# Designing a minibinder against allophycocyanin alpha-B

The target, the allophycocyanin alpha-B chain of Porphyra purpurea: MSLVSQIIINADDELRYPTIGELQSIQNYLITGSNRIRIATIIRDKEKEIIQKASKQIFQLHPEYIAPGGNAAGSRKRSLCLRDYGWYLRLITYGVLAGDKDSIETIGIIGVREMYNSLGVPIIGMLDAIQCLKEASLEMLGQDDAKIISPYFDYIIRGMS

The starting design, a minibinder of 63 residues: QETPSEKTFKKKKKKFLKYLKKKLKKLDKSGDKSEETKLKKRALKNQIKNLERGFFSFLIIFS

A model of the two together, with the target as the first chain:
Amino acid sequence: MSLVSQIIINADDELRYPTIGELQSIQNYLITGSNRIRIATIIRDKEKEIIQKASKQIFQLHPEYIAPGGNAAGSRKRSLCLRDYGWYLRLITYGVLAGDKDSIETIGIIGVREMYNSLGVPIIGMLDAIQCLKEASLEMLGQDDAKIISPYFDYIIRGMS
Amino acid sequence: QETPSEKTFKKKKKKFLKYLKKKLKKLDKSGDKSEETKLKKRALKNQIKNLERGFFSFLIIFS
Repeated sequence: MSLVSQIIINADDELRYPTIGELQSIQNYLITGSNRIRIATIIRDKEKEIIQKASKQIFQLHPEYIAPGGNAAGSRKRSLCLRDYGWYLRLITYGVLAGDKDSIETIGIIGVREMYNSLGVPIIGMLDAIQCLKEASLEMLGQDDAKIISPYFDYIIRGMS
Repeated sequence: QETPSEKTFKKKKKKFLKYLKKKLKKLDKSGDKSEETKLKKRALKNQIKNLERGFFSFLIIFS
């Protein structure tokens, strides 16, 4: 759900108009609209470059994943890593476009910790993977655009911590 | 190609997928239309879809 829709629904639930602070949040979102479109365009166009770099970085940090006997030993499993990275990168980009972290919360955070715990999988690999994705993405962006997207990566990292 | 640990993980994944489907069915039967329940259903549907499509390869890799 977009930032604008959330503010309207919250105000209507209380039978009121948006507050000055809520209207300022909408204004800040609208003012940054061109940045958000540029971010989505760059990420779409450079997706393969970004996820390949993030994949290299996670395996540098966790060389045991790709060593003989590791679960990412072999090109097939490394290709599946790229698919997961692509999915998370697209989810982050949706958050940037919507000005909203609800999709990240609902799809990327809620139930993911339960799933890792139920399957006996350490969460640290996931945290490190999203940090690598953030770093690779920010390298493709200017400083103003990096400031806009960073809170969306940080939201998922904190939510998994 | 497939290690014994991968075989064990796949069995756990099938069990967890059945658990998620049962949980979603219970929420559907409740008839609860609150925003909290709508969010839980959406999360369950996405988890089930992604597990069936082979997403979440990170779970295997990070095991």

## The site

The binder meets the target with three helices. Helix 1 lies along target Met115, Ser118 and Leu119, with salt bridges to target Lys77 and Glu114. Helix 2 runs past target Thr106, Ile107 and the loop residues Ile110 and Gly111. A binder loop carrying Phe55 and Phe56 then crosses target Arg83, Asp84 and Trp87. It leads into the short helix 3, which sets hydrophobic side chains among target residues including Tyr65, Cys81, Tyr88, Tyr116 and Met126.

Each round makes one or two swaps in the parent, the best design so far. All structures and outcomes here come from computational prediction of the interface, and none is measured.

## Round 1: glutamate 6 to isoleucine

Binder Glu6, in helix 1, forms a salt bridge with target Lys77. With isoleucine in its place, the design performs about as well as the parent in silico, and the parent stays.

Ile6 only grazes the lysine, while binder Thr3 gains a hydrogen bond to target Asn71 and the binder loop loses backbone hydrogen bonds to target Arg83 and Asp84. The salt bridge seems dispensable, as ion pairs often are when water competes for them.

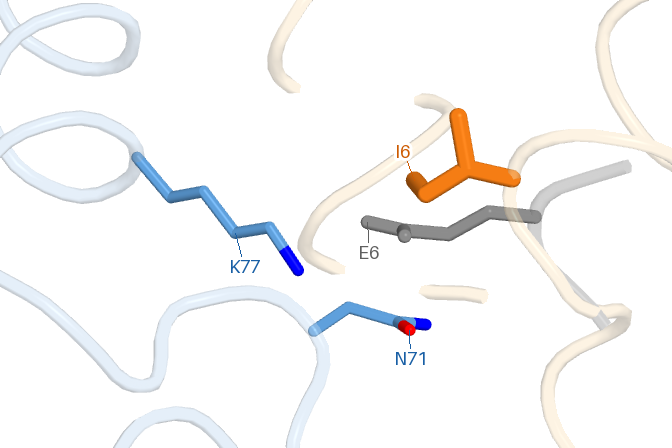
Glutamate 6 to isoleucine near target Asn71 and Lys77, with the old side chain in gray, the new one in orange and target residues in blue. These views use one predicted model apiece and draw its polar contacts as dashes; some don't hold up in repeat predictions, and the text doesn't count them.

## Round 2: asparagine 46 to serine and leucine 59 to alanine

Binder Asn46, in helix 2, rests on target Ile107, and binder Leu59, in helix 3, contacts target Met115, Tyr116, Leu119 and Val121. The calculation has no real preference between this double swap and the parent, so neither swap is kept.

The variant cannot be placed reliably on the target. Contacts therefore cannot explain why trimming a well-surrounded leucine carries no apparent cost.

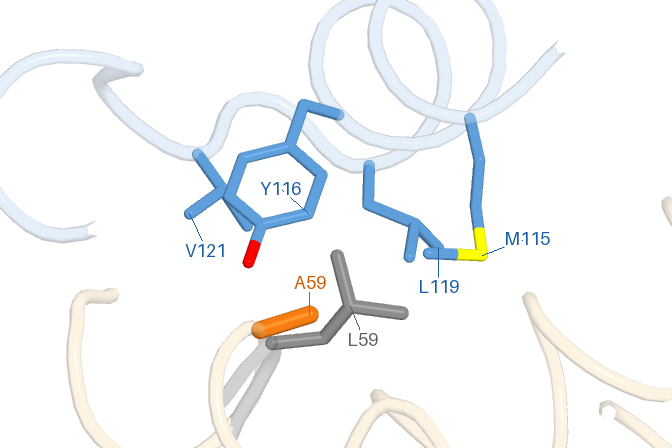
Leucine 59 to alanine, with target Met115, Tyr116, Leu119 and Val121.

## Round 3: leucine 59 to phenylalanine

The same binder leucine, set among target Met115, Tyr116, Leu119 and Val121, now becomes aromatic. This variant underperforms the parent in silico and is dropped.

Its modelled position is too uncertain to read contacts from. Since alanine is tolerated here, at least alongside Ser46, a rigid ring may simply be too large for the space.

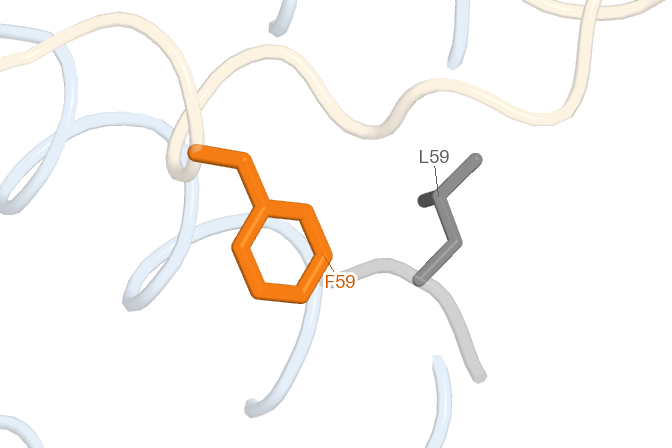
Leucine 59 to phenylalanine, with the parent binder superimposed on the new pose.

## Round 4: lysine 12 to tryptophan

Binder Lys12, in helix 1, makes only glancing contact with target Leu119. The tryptophan variant comes out level with the parent in the calculation and is not adopted.

Trp12 lies against target Met115, Ser118 and Leu119 and hydrogen bonds to the serine. However, binder Phe9 loses target Leu119 and binder Leu51 loses target Met115, so the ring may mostly take over surface that was already covered.

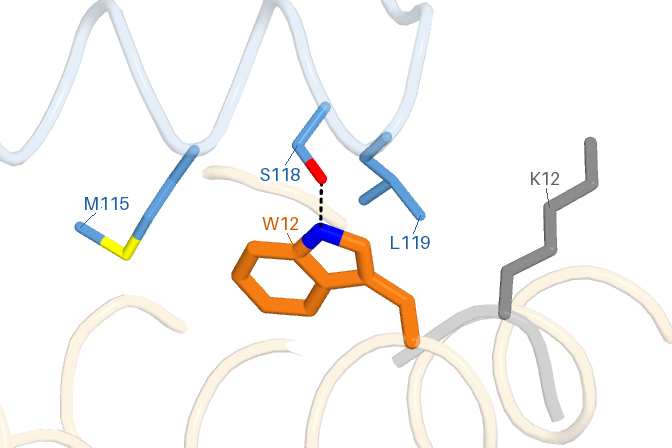
Lysine 12 to tryptophan, with target Met115, Ser118 and Leu119.

## Round 5: glutamine 1 to aspartate

Gln1, at the binder's amino terminus, brushes target Arg76. The swap makes little difference in silico, and the parent stands.

Asp1 finds no lasting partner, although its charge complements the arginine. A chain end is probably too mobile to hold such a pair.

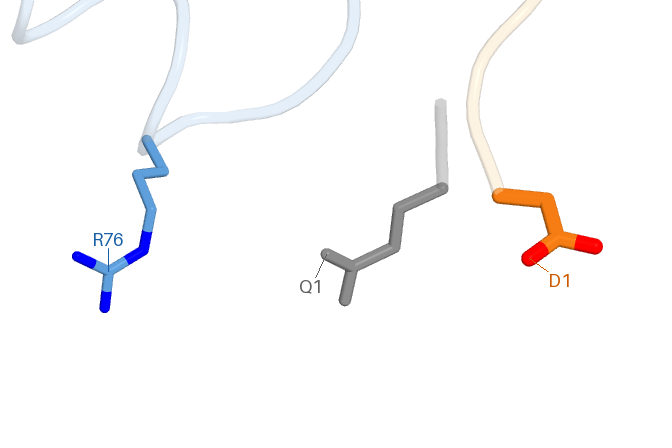
Glutamine 1 to aspartate, with target Arg76.

## Round 6: phenylalanine 58 to histidine and phenylalanine 62 to tyrosine

Both rings belong to binder helix 3. Phe58 contacts target Cys81, Asp84, Tyr85, Tyr88, Met126 and Ala129, while Phe62 contacts target Tyr65, Gly125, Met126 and Ala129. The pair of swaps is neither favored nor disfavored by the calculation, and is set aside.

His58 sits against target Leu80, Cys81 and Asp84, hydrogen bonding to the aspartate. Tyr62 keeps most of the old packing and hydrogen bonds to target Tyr85. The new polar bonds may offset lost hydrophobic contact, though the two swaps cannot be judged separately.

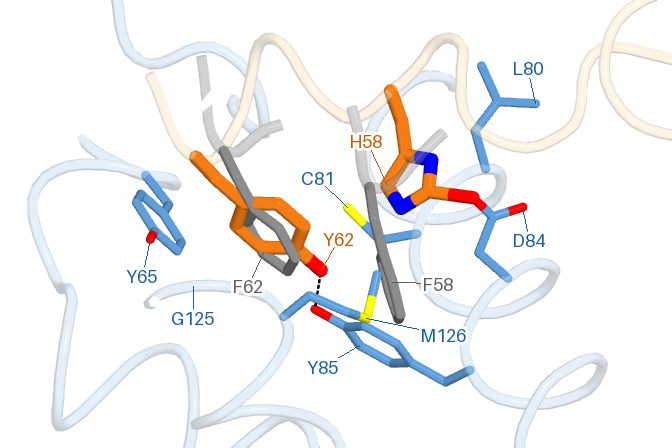
Phenylalanine 58 to histidine and phenylalanine 62 to tyrosine, with target residues including Tyr65, Cys81, Asp84, Tyr85 and Met126.

## Round 7: serine 57 to isoleucine

Binder Ser57 begins helix 3, touching target Leu80 and making a backbone hydrogen bond to target Asp84. Isoleucine probably underperforms in silico, so serine stays.

No dependable pose emerges to show why. Serine is small and often caps the start of a helix, and a bulky, branched side chain may fit that spot poorly.

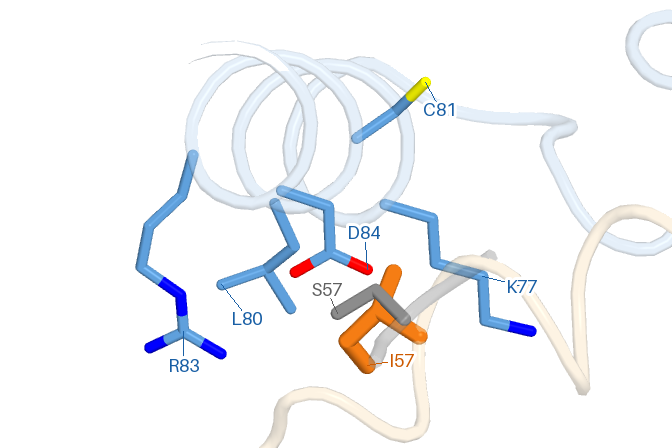
Serine 57 to isoleucine, with target Lys77, Leu80, Cys81, Arg83 and Asp84.

## Round 8: phenylalanine 62 to valine

Binder Phe62 spans target Tyr65, Gly125, Met126 and Ala129. The swap to valine is probably disfavored by the calculation and is not kept.

The prediction leaves this variant's placement unsettled. Valine may be too short to bridge these residues, which would fit the tolerance of tyrosine in round 6.

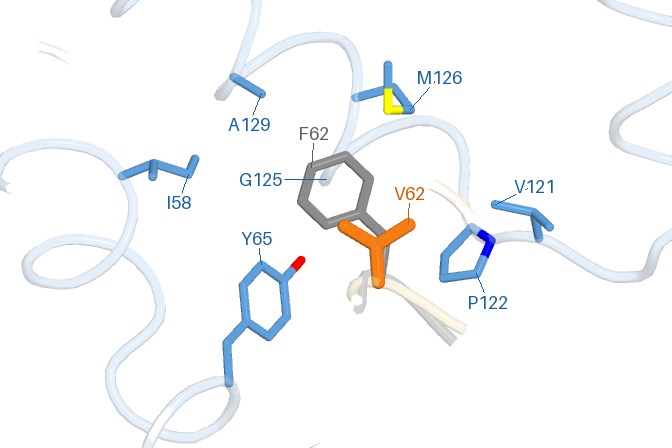
Phenylalanine 62 to valine, with target residues including Tyr65, Gly125, Met126 and Ala129.

## Round 9: glutamine 47 to isoleucine and isoleucine 60 to aspartate

Binder Gln47, in helix 2, lies on target Gly111 and hydrogen bonds to its backbone. Binder Ile60, in helix 3, uses its own backbone to bond to target Asn71. Together the swaps outperform the parent in silico by a wide margin, and this design becomes the parent.

Ile47 fits against target Gly111 and Val112. Asp60 keeps the backbone bond and forms a salt bridge with target Lys77, which binder Glu6 gives up. Both changes make chemical sense, one bringing hydrocarbon to a nonpolar patch and the other a negative charge to a lysine, but this round cannot divide the credit.

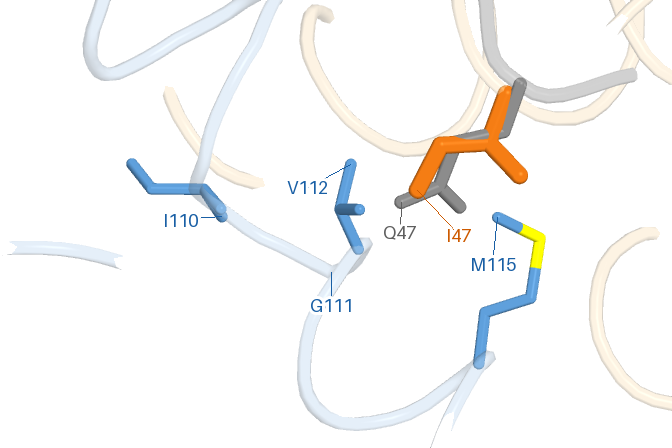
Glutamine 47 to isoleucine, with target Ile110, Gly111, Val112 and Met115.

## Round 10: isoleucine 47 to tryptophan

Binder Ile47, on target Gly111 and Val112, gives way to a much larger side chain. The calculation disfavors the swap, and isoleucine remains.

Trp47 reaches target Trp87, Gly108, Val112 and Met115 and hydrogen bonds to the backbone of target Ile110. Meanwhile binder Leu51 and Phe56 both lose target Met115. The ring appears to win its contacts by displacing useful neighbors.

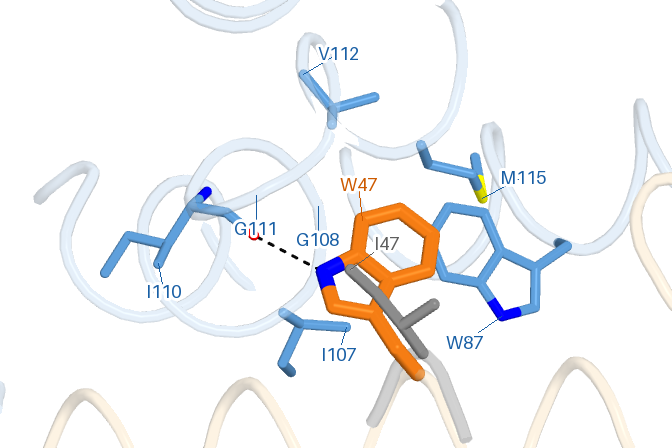
Isoleucine 47 to tryptophan, with target residues including Trp87, Gly108, Ile110, Val112 and Met115.

## Round 11: phenylalanine 16 to methionine

Binder Phe16, in helix 1, covers target Met115, Ser118 and Leu119. Methionine roughly matches it in silico, leaving the parent unchanged.

Met16 still reaches target Met115 and Leu119, which suggests that a flexible hydrophobic chain can stand in for the ring.

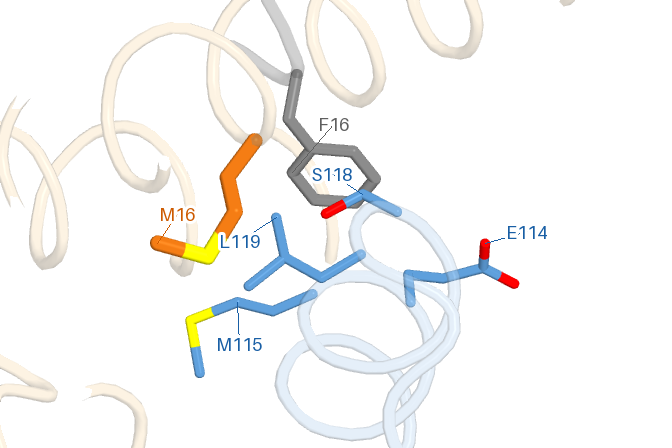
Phenylalanine 16 to methionine, with target Glu114, Met115, Ser118 and Leu119.

## Round 12: arginine 42 to lysine

Binder Arg42, in helix 2, leans on target Thr106. The calculation treats lysine as about equivalent, and arginine is retained.

Lys42 touches the same threonine. Either long, positively charged side chain seems able to supply this contact.

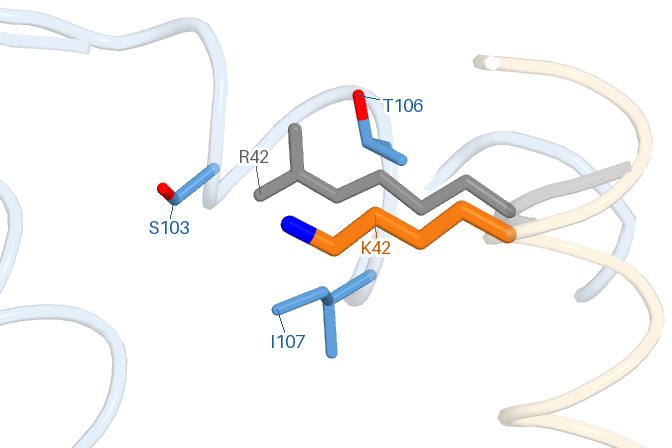
Arginine 42 to lysine, with target Ser103, Thr106 and Ile107.

## Round 13: isoleucine 47 to glutamine and serine 57 to glycine

Binder Ile47 contacts target Gly111 and Val112, while binder Ser57 touches target Leu80 and bonds through its backbone to target Asp84. The double swap underperforms in silico and is discarded.

Gln47 recovers its hydrogen bond to the backbone of target Gly111 but lacks the isoleucine's packing. Gly57 keeps the bond to target Asp84 and loses target Leu80. Either loss could matter, as could glycine's flexibility, so the result is consistent with a role for Ile47 without proving it.

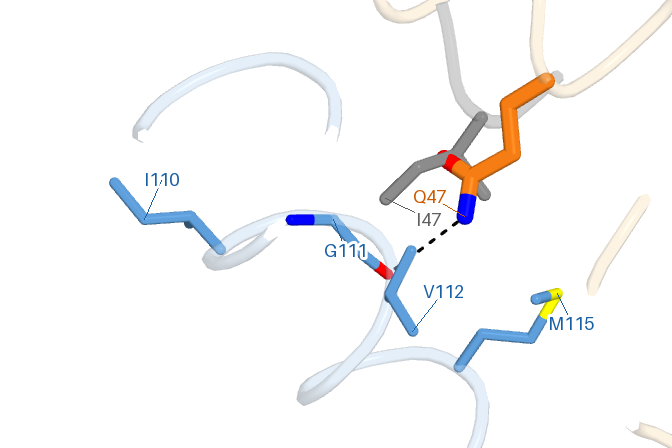
Isoleucine 47 to glutamine, with target Ile110, Gly111, Val112 and Met115.

## Round 14: serine 5 to lysine

Binder Ser5, early in helix 1, has no persistent contact with the target. Lysine is favored by the calculation and is carried into the new parent.

Lys5 has no stable partner on the target either, so contacts do not explain the gain. Lysine's greater tendency to form a helix is one possibility.

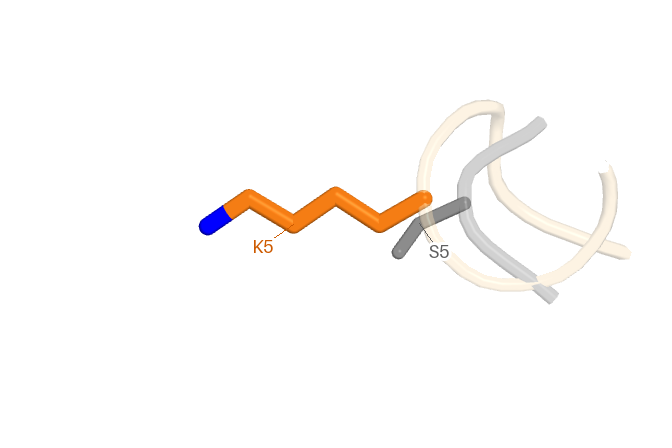
Serine 5 to lysine, with no target residue near enough to be drawn.

## Round 15: phenylalanine 56 to asparagine

In the current parent, Phe56 of the binder loop rests on target Met115. The asparagine variant underperforms heavily in silico and is rejected.

Asn56 makes only marginal contact with target Asp84. Binder Phe55 also loses target Arg83, and binder Asp60 loses its salt bridge, although polar contacts appear elsewhere. The ring likely anchors the loop in a way that a small amide cannot.

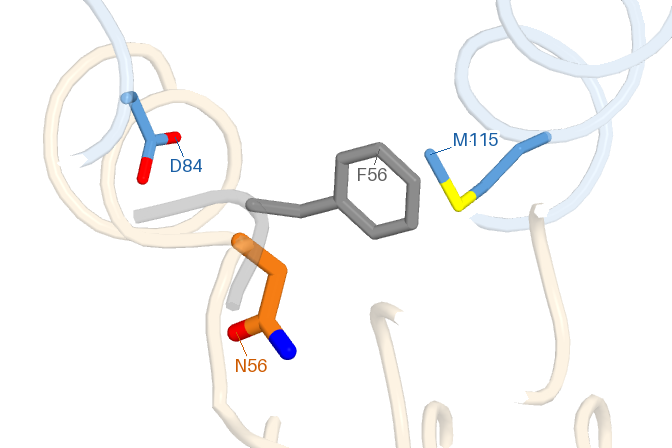
Phenylalanine 56 to asparagine, with target Asp84 and Met115.

## Round 16: phenylalanine 55 to methionine

Next door in the binder loop, Phe55 lies against target Arg83. Methionine slightly outperforms it in silico and joins the parent.

Met55 touches both target Arg83 and Trp87, and binder Phe56 regains contact with that tryptophan. Target Lys77 switches its salt bridge from binder Asp60 to binder Glu6. A flexible side chain may let the loop settle a little more snugly.

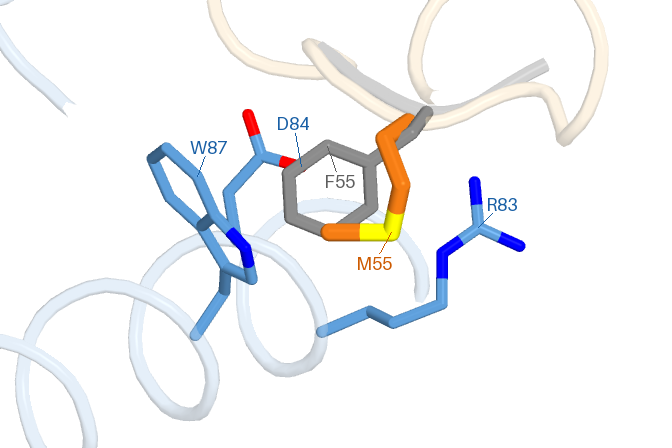
Phenylalanine 55 to methionine, with target Arg83, Asp84 and Trp87.

## Round 17: leucine 39 to isoleucine

Binder Leu39, in helix 2, contacts target Thr106 and Ile110. The calculation favors isoleucine, and the variant becomes the parent.

Ile39 retains only the threonine contact, so the contacts offer no explanation. Moving the branch point closer to the backbone might subtly improve the fit.

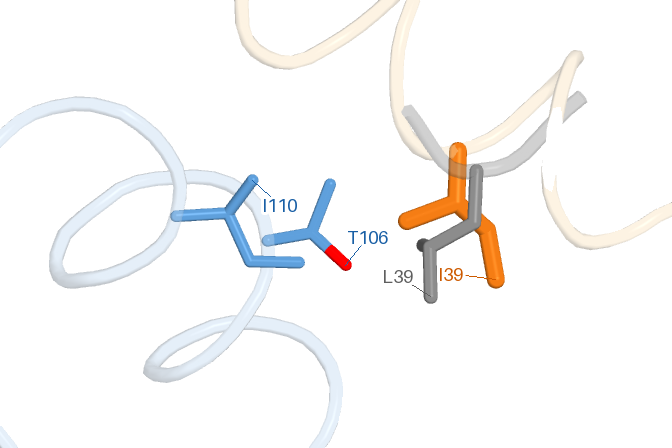
Leucine 39 to isoleucine, with target Thr106 and Ile110.

## Round 18: phenylalanine 58 to asparagine

Binder Phe58 sits among target Cys81, Asp84, Tyr85, Tyr88 and Ala129, with a backbone hydrogen bond to the aspartate. Asparagine is strongly disfavored by the calculation, and the parent stays.

Asn58 holds on to target Asp84 alone, and binder Phe9, Lys13 and Phe16 all lose target Leu119. Removing the ring probably leaves a pocket unfilled and shifts the wider interface. Histidine, tolerated alongside Tyr62 in round 6, is also polar but still supplies a ring.

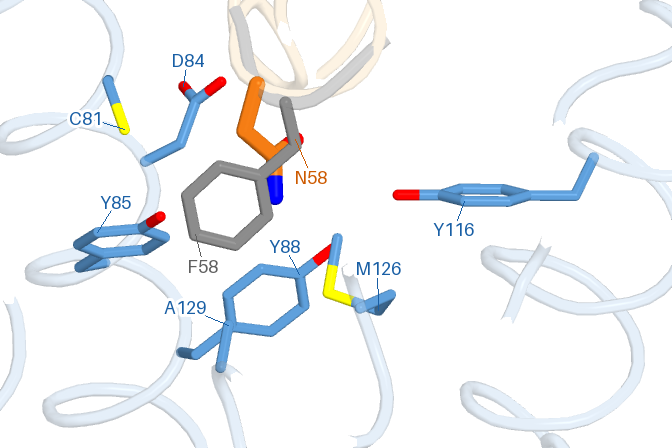
Phenylalanine 58 to asparagine, with target residues including Cys81, Asp84, Tyr85, Tyr88 and Ala129.

## The final design

The best design overall is the parent from round 17: QETPKEKTFKKKKKKFLKYLKKKLKKLDKSGDKSEETKIKKRALKNIIKNLERGMFSFLDIFS

It carries serine 5 to lysine, leucine 39 to isoleucine, glutamine 47 to isoleucine, phenylalanine 55 to methionine and isoleucine 60 to aspartate. It far outperforms the starting design in silico, and its interface is predicted with confidence.

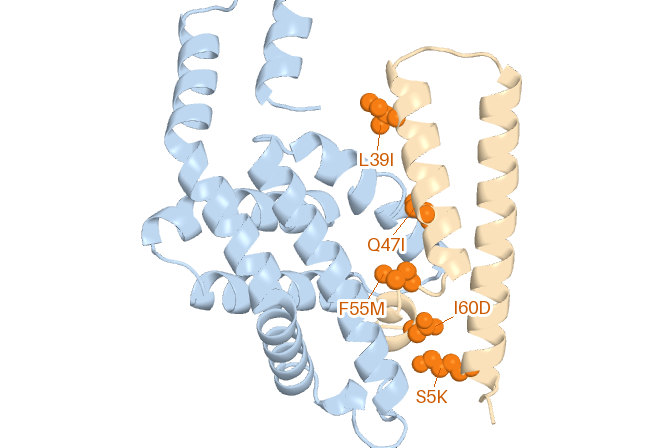
The whole final complex, with the target in pale blue, the binder in pale orange and side chains that differ from the start as orange spheres.

## What this target wants from a binder

The predictions favor an interface built on the binder loop and helix 3. Phe56 covers target Trp87 and Met115, and Phe58 fills the space by target Cys81, Tyr85 and Tyr88. A ring is probably preferred at binder position 62 too. Around these, the binder backbone hydrogen bonds to target Asp84 and Asn71, and methionine has a slight edge at binder position 55.

In binder helix 2, the predictions favor isoleucine at 39, beside target Thr106, and at 47, against target Gly111 and Val112. The large gain belongs jointly to Ile47 and Asp60, though the aspartate's salt bridge is absent from the final model. Binder helix 1 is more permissive: phenylalanine or methionine at 16 can cover target Met115 and Leu119, and lysine is favored at 5 without any steady contact.

The calculation argues against asparagine in place of the rings at binder positions 56 and 58, against large aromatics at 47 and 59, and probably against isoleucine at 57 and valine at 62. Extra contacts from a bigger side chain bring no predicted benefit here when its neighbors lose theirs.